Designing a minibinder against a DUF2007 domain

A single isoleucine projects from a helix of the target, a DUF2007 domain-containing protein from Sutterellaceae, and the starting 70-residue minibinder closes around it. Structures and outcomes here are all computed rather than measured, with each effect resting on how a predicted interface scores.

Target: MFSKKDTTRKLGTWPDPVTADIAAGTLKASGIDCEVRNTLLWSAAGELPPDICAPEIWLTDARDMARARAILKEIAENAEAPAWVCPNCGETIEAQFGQCWKCASVKPAKP

Starting binder: SQQEAEAQLMINLLDAALNFRKNMGNKRILRKIRADLRILKRQMRRIGAPRSFIRLVEQMQREVQKALNQ

That isoleucine is target Ile22, met by binder Met10, Leu13 and Leu14 from helix 1 and Leu56 and Met60 from helix 3. Every substitution is in the binder, and each variant is compared with the incumbent, the best design so far.

1. Q3S leaves the score essentially unchanged. Binder Gln3, early in helix 1, only grazes target Ala29, Ser30 and Gly31, and serine still brushes Ala29, so there is apparently little to lose.

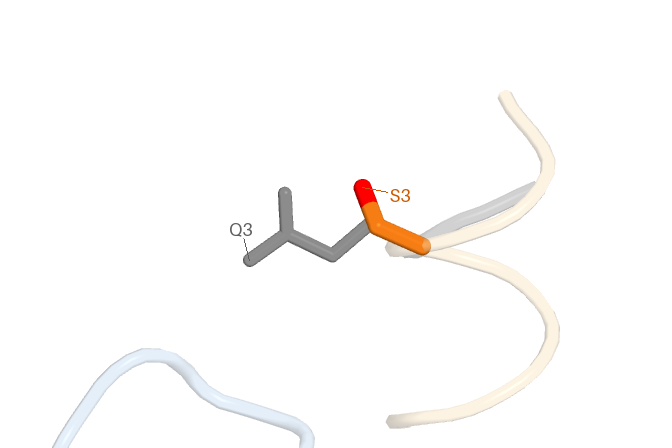
Q3S, with the old binder overlaid on the new pose and no target residue near enough to draw; close-ups show old side chains gray, new ones orange and target residues blue. Dashes in these pictures mark polar contacts in a single prediction; some don't hold up in repeat predictions, and the text doesn't count them.

2. M10P with L13Q gives a large predicted loss. Binder Met10 lies across target Ile22, Gly25, Thr26 and Ala29, and Leu13 touches Ile22, but the variant has no reliable pose. Proline may disrupt helix 1, while glutamine puts a polar group against a nonpolar surface.

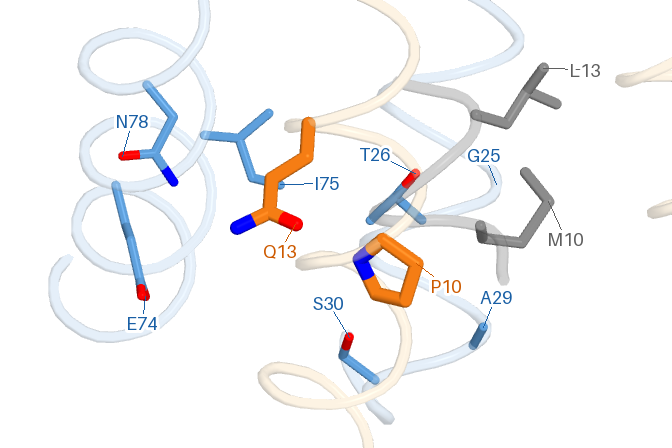
M10P and L13Q overlaid on the earlier pose, near target Gly25, Thr26 and Ala29.

3. I11A with L14V is far inferior by the score. Binder Ile11 covers target Thr26 and Ile75, and Leu14 covers Ile22, Ala23 and Ile75. With both shortened, the binder cannot be placed confidently, probably because too little hydrophobic surface remains.

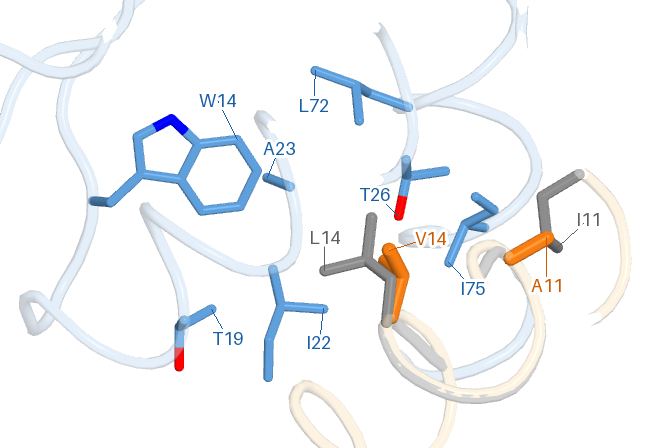
I11A and L14V overlaid on the earlier pose, near target Ile22, Ala23, Thr26 and Ile75.

4. D15R with L56R makes the modelled interaction stronger, and this variant becomes the incumbent. Binder Asp15 hardly reached the target, whereas Arg15 hydrogen-bonds to the backbone of target Ile75 and lies against Asn78, Ala79 and Gln96. Binder Arg56 keeps leucine's contacts with target Asp21 and Ile22, adding a salt bridge and backbone hydrogen bond to Asp21. The pose also shifts, so neither substitution can be credited alone.

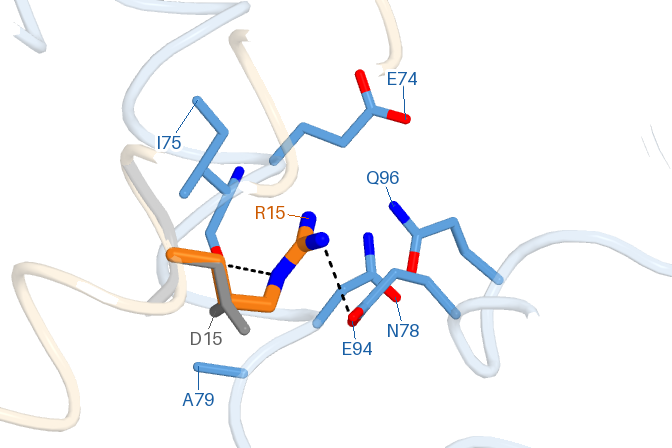
D15R near target Ile75, Asn78, Ala79 and Gln96, with the old binder overlaid on the new pose.

5. A7V with R56M brings a predicted loss. Binder Met56 still touches target Asp21 and Ile22 but cannot make arginine's polar bonds. Binder Val7 extends from target Ala29 to Ser30, while binder Ile11 and Leu14 lose target Thr26, so the extra bulk may be nudging helix 1 away.

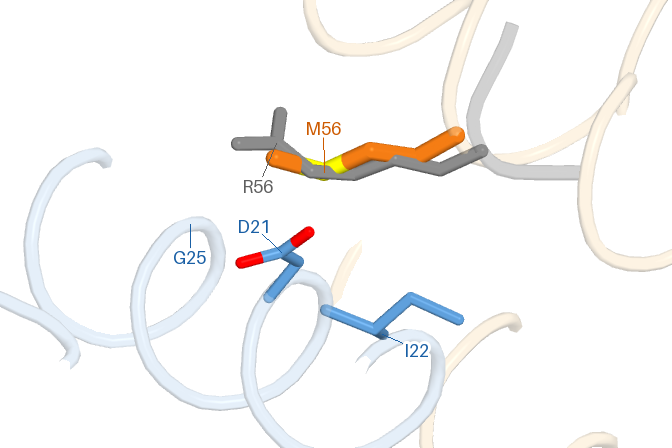
R56M beside target Asp21, Ile22 and Gly25.

6. With N12S and R56V, the modelled interaction gets much weaker. Binder Ser12 touches target Phe97, which asparagine only skimmed. Binder Val56 keeps target Ile22 but loses Asp21 entirely, suggesting that valine is too short, though the serine may share responsibility.

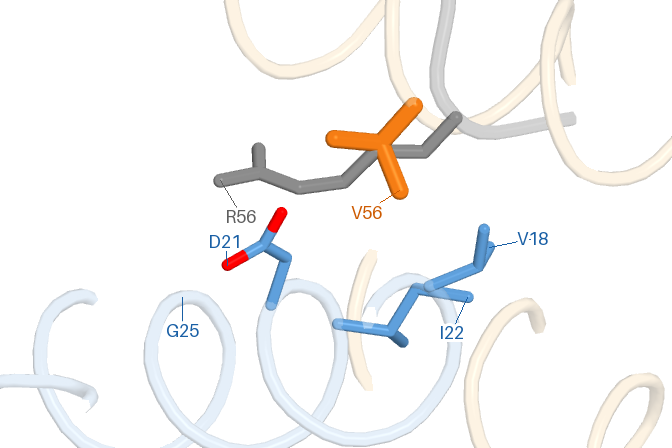
R56V beside target Val18, Asp21, Ile22 and Gly25.

7. A17V with I47T scores level with the incumbent. Binder Val17 settles against target Thr19 and Ile22, which alanine scarcely reached, but binder Arg21 and Arg56 lose some contact, perhaps cancelling the benefit. Position 47, in helix 2, has no persistent target contact either way.

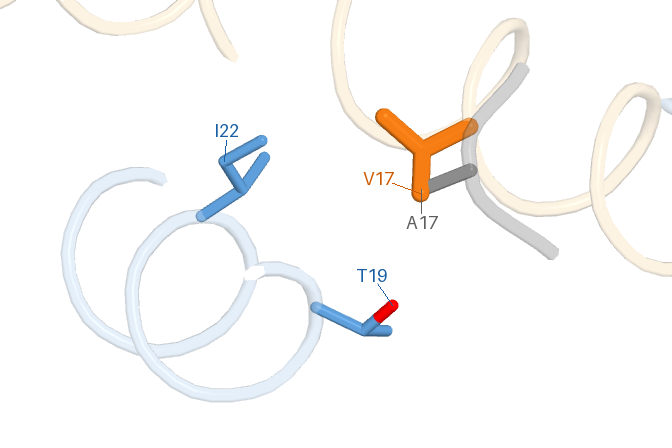
A17V beside target Thr19 and Ile22.

8. I11R with L13F produces a large predicted loss. Binder Arg11 still reaches target Thr26 and Ile75, but brings positive charge close to target Arg67. Binder Phe13 keeps target Ile22, while binder Arg56 loses it. Repulsion and crowding are both plausible causes.

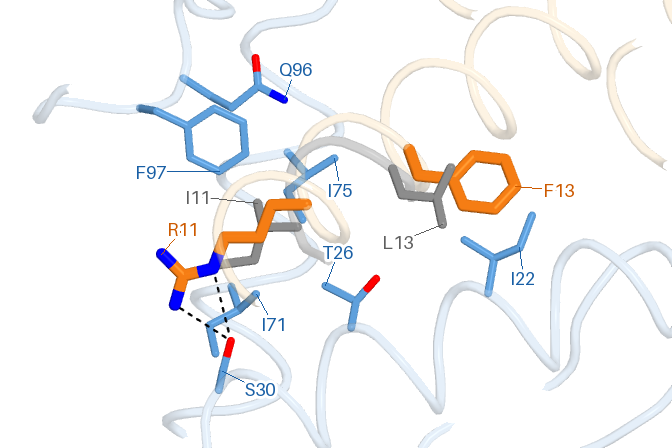
I11R and L13F near target Ile22, Thr26 and Ile75.

9. L14W with I39H scores far below the incumbent. The binder's new tryptophan keeps leucine's partners and adds target Trp14 and Leu72, and binder His39 newly reaches target Ala104. Yet binder Arg21 stops resting on target Asp16, and binder Met60 leaves target Val18. The large ring may pry the surfaces apart, although its effect is not isolated.

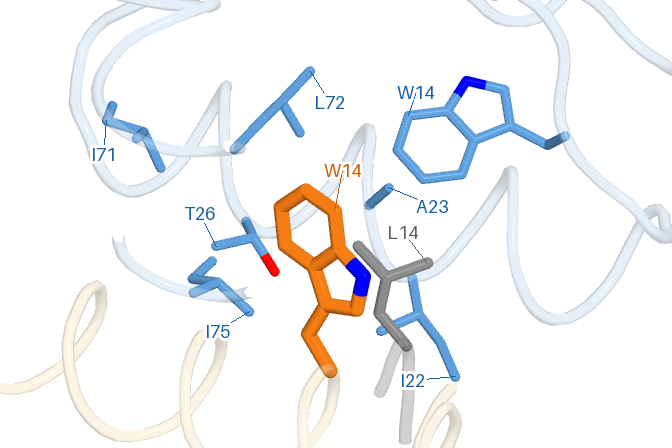
L14W among target Trp14, Ile22, Ala23, Leu72 and Ile75.

10. R21L yields neither a predicted gain nor a loss. Binder Arg21 forms a salt bridge with target Asp16 and a hydrogen bond to Thr19, and leucine trades these for contact with Pro15 and Thr19. That salt bridge appears replaceable.

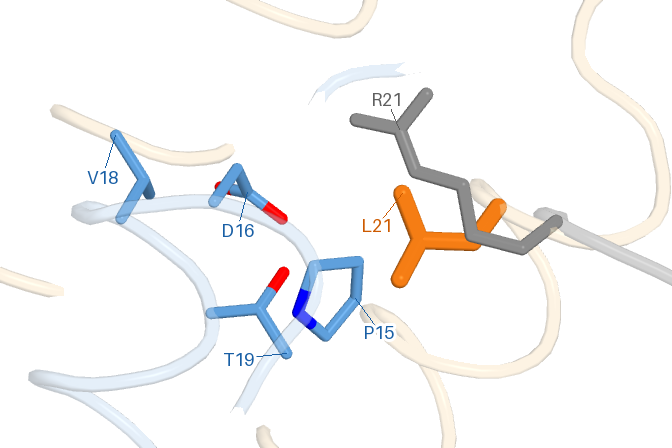
R21L beside target Pro15, Asp16 and Thr19.

11. L13Q alone makes the modelled interaction far weaker. Replacing the leucine against target Ile22 leaves no trustworthy pose, even without the proline of variant 2. Glutamine is similar in size, so its polarity is the likely problem.

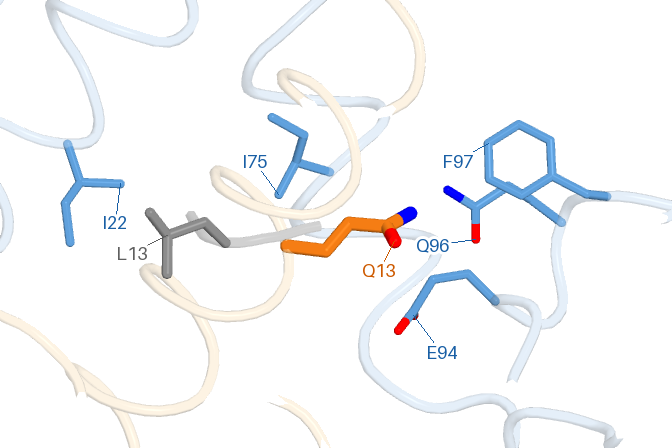
L13Q overlaid on the earlier pose, near target Ile22.

12. M10L with R15Y is inferior by the score. Binder Leu10 retains target Gly25 and Thr26 but loses Ile22 and Ala29, perhaps lacking methionine's flexible reach. Binder Tyr15 exchanges the hydrogen bond to the target Ile75 backbone for one to Asn78. Either change could be responsible.

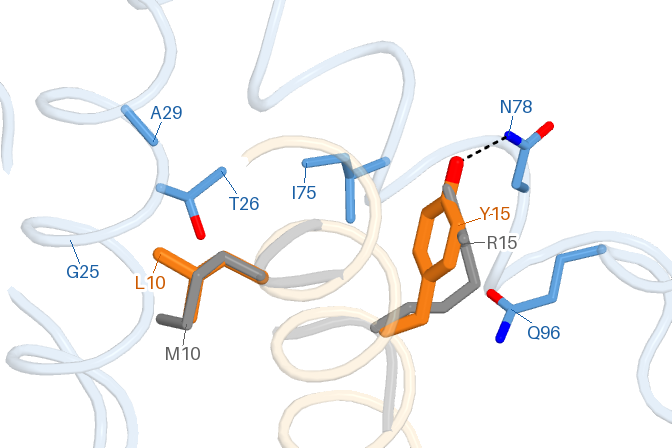
M10L and R15Y near target Gly25, Thr26, Ile75 and Asn78, with the old binder overlaid on the new pose.

13. A7I with N12H leads to a steep predicted loss. Binder Ile7 adds target Ser30 and binder His12 meets target Phe97, while binder Met10 loses target Ala29, as in variant 5. Bulk at position 7 is again suspect, but these modest contact changes do not explain so large a drop.

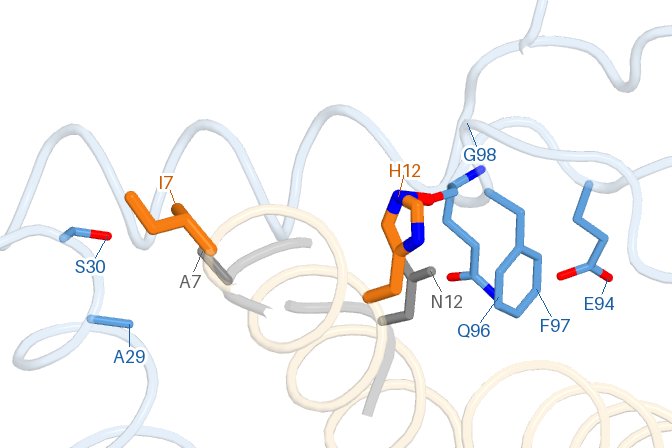
A7I and N12H near target Ala29, Ser30 and Phe97.

14. R15A with D36Y is superior by the score and becomes the incumbent. Binder Ala15 gives up nearly all of arginine's contacts. In helix 2, where Asp36 had no lasting partner, Tyr36 lies against target Phe97, Gln99 and Trp101, an aromatic loop surface that should suit a ring. Binder Ile29 and Lys32 also reach target Glu94, and binder Asn19 reaches target Gln96. Tyrosine is the tempting explanation, but removing arginine may also make room.

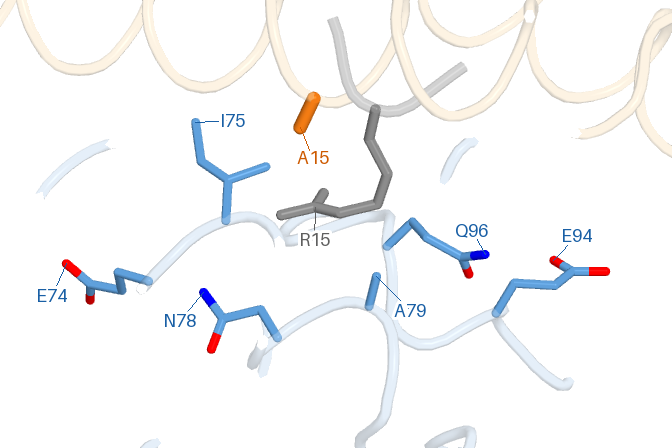
R15A near target Ile75, Asn78, Ala79 and Gln96.

15. N19L gives a predicted gain and is carried forward. Binder Asn19 touched target Gln96, and leucine extends that contact to Phe97, whose ring probably favors a nonpolar neighbor. Binder Tyr36 also gains a hydrogen bond to the backbone of target Gly98.

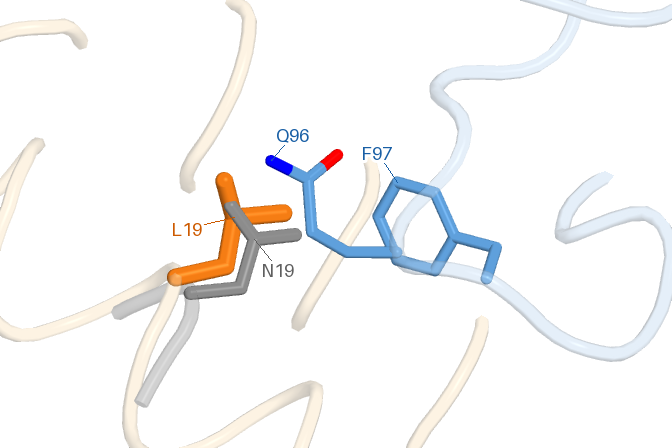
N19L beside target Gln96 and Phe97.

16. I29V with R56F leaves the modelled interaction about as strong as before. Binder Val29 loses target Glu94. Binder Phe56 still covers target Asp21, Ile22 and Gly25, giving up the salt bridge but also the proximity of like charge to target Lys28. Broad packing can apparently stand in for charge here.

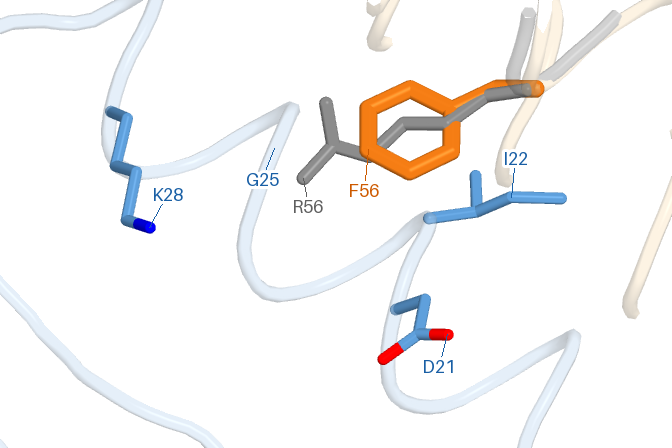
R56F beside target Asp21, Ile22, Gly25 and Lys28.

17. L19M makes no appreciable difference to the score. Binder Met19 keeps target Gln96 and Phe97 and adds Glu94, so either nonpolar side chain seems adequate. Leucine stays.

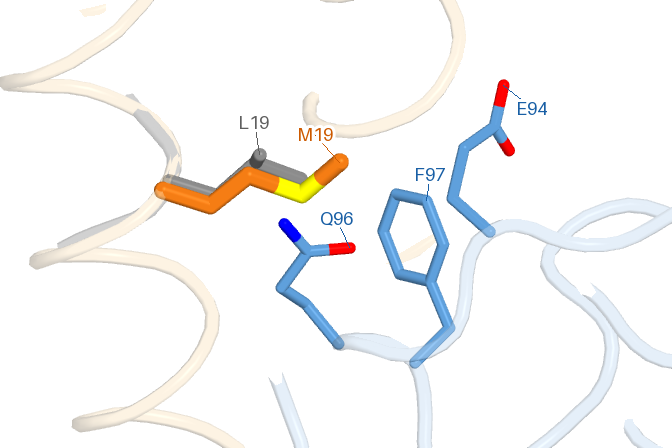
L19M beside target Glu94, Gln96 and Phe97.

18. I11L with I39L ties with the incumbent. Binder Leu11 preserves the contacts with target Thr26 and Ile75, while position 39 keeps target Ala104 and swaps Trp101 for Gln99. Both sites seem to tolerate a change in branching.

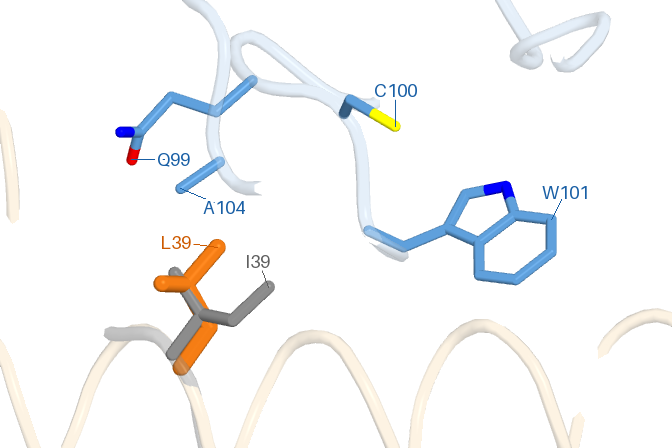
I39L near target Gln99, Trp101 and Ala104.

19. L13I with L18I is neutral by the score. Binder Ile13 still rests on target Ile22, consistent with a need for hydrophobic character, and position 18 remains at the fringe, just brushing target Ile75.

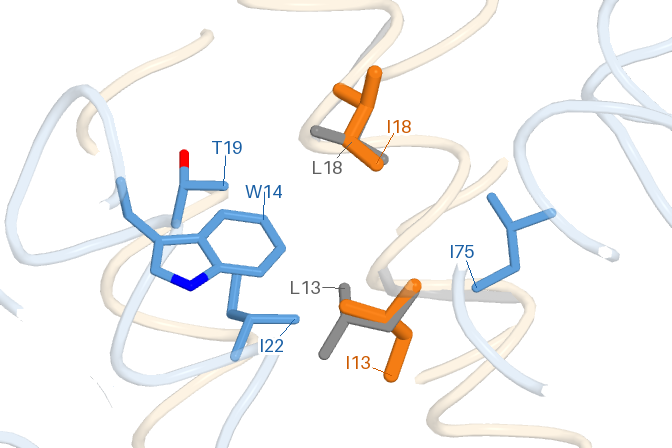
L13I and L18I near target Trp14, Thr19, Ile22 and Ile75.

The best design is variant 15, carrying D15A, N19L, D36Y and L56R. It has a confidently predicted interface and is far superior to the start by the score.

Final binder: SQQEAEAQLMINLLAAALLFRKNMGNKRILRKIRAYLRILKRQMRRIGAPRSFIRRVEQMQREVQKALNQ

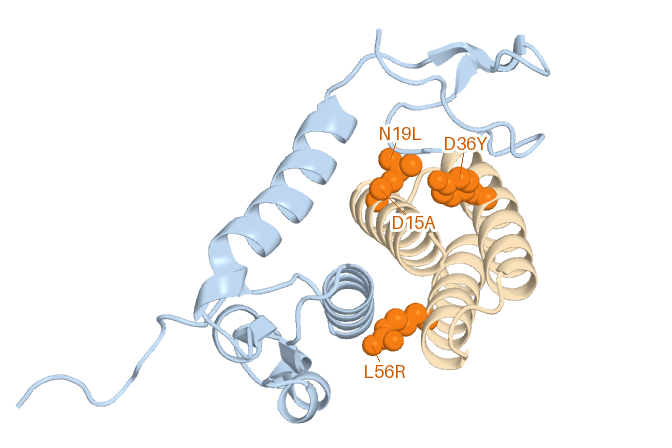
The final complex, with the target pale blue, the binder pale orange and side chains that differ from the start as orange spheres.

The predictions favor a binder that covers two target surfaces. On the helical patch around target Ile22, Thr26 and Ile75, keep methionine at binder position 10 and medium-sized aliphatic residues at 11, 13 and 14. At binder position 56, arginine or phenylalanine spans target Asp21 and Ile22, whereas methionine and valine appear only in inferior variants. On the target loop carrying Phe97 and Trp101, the favored combination is tyrosine at binder position 36, leucine or methionine at 19, and alanine at 15.

The clearest thing to avoid is polar glutamine at binder position 13. Less certain, because they come from paired substitutions, are the warnings against branched bulk at 7, proline at 10, alanine or arginine at 11, serine or histidine at 12, and valine or tryptophan at 14.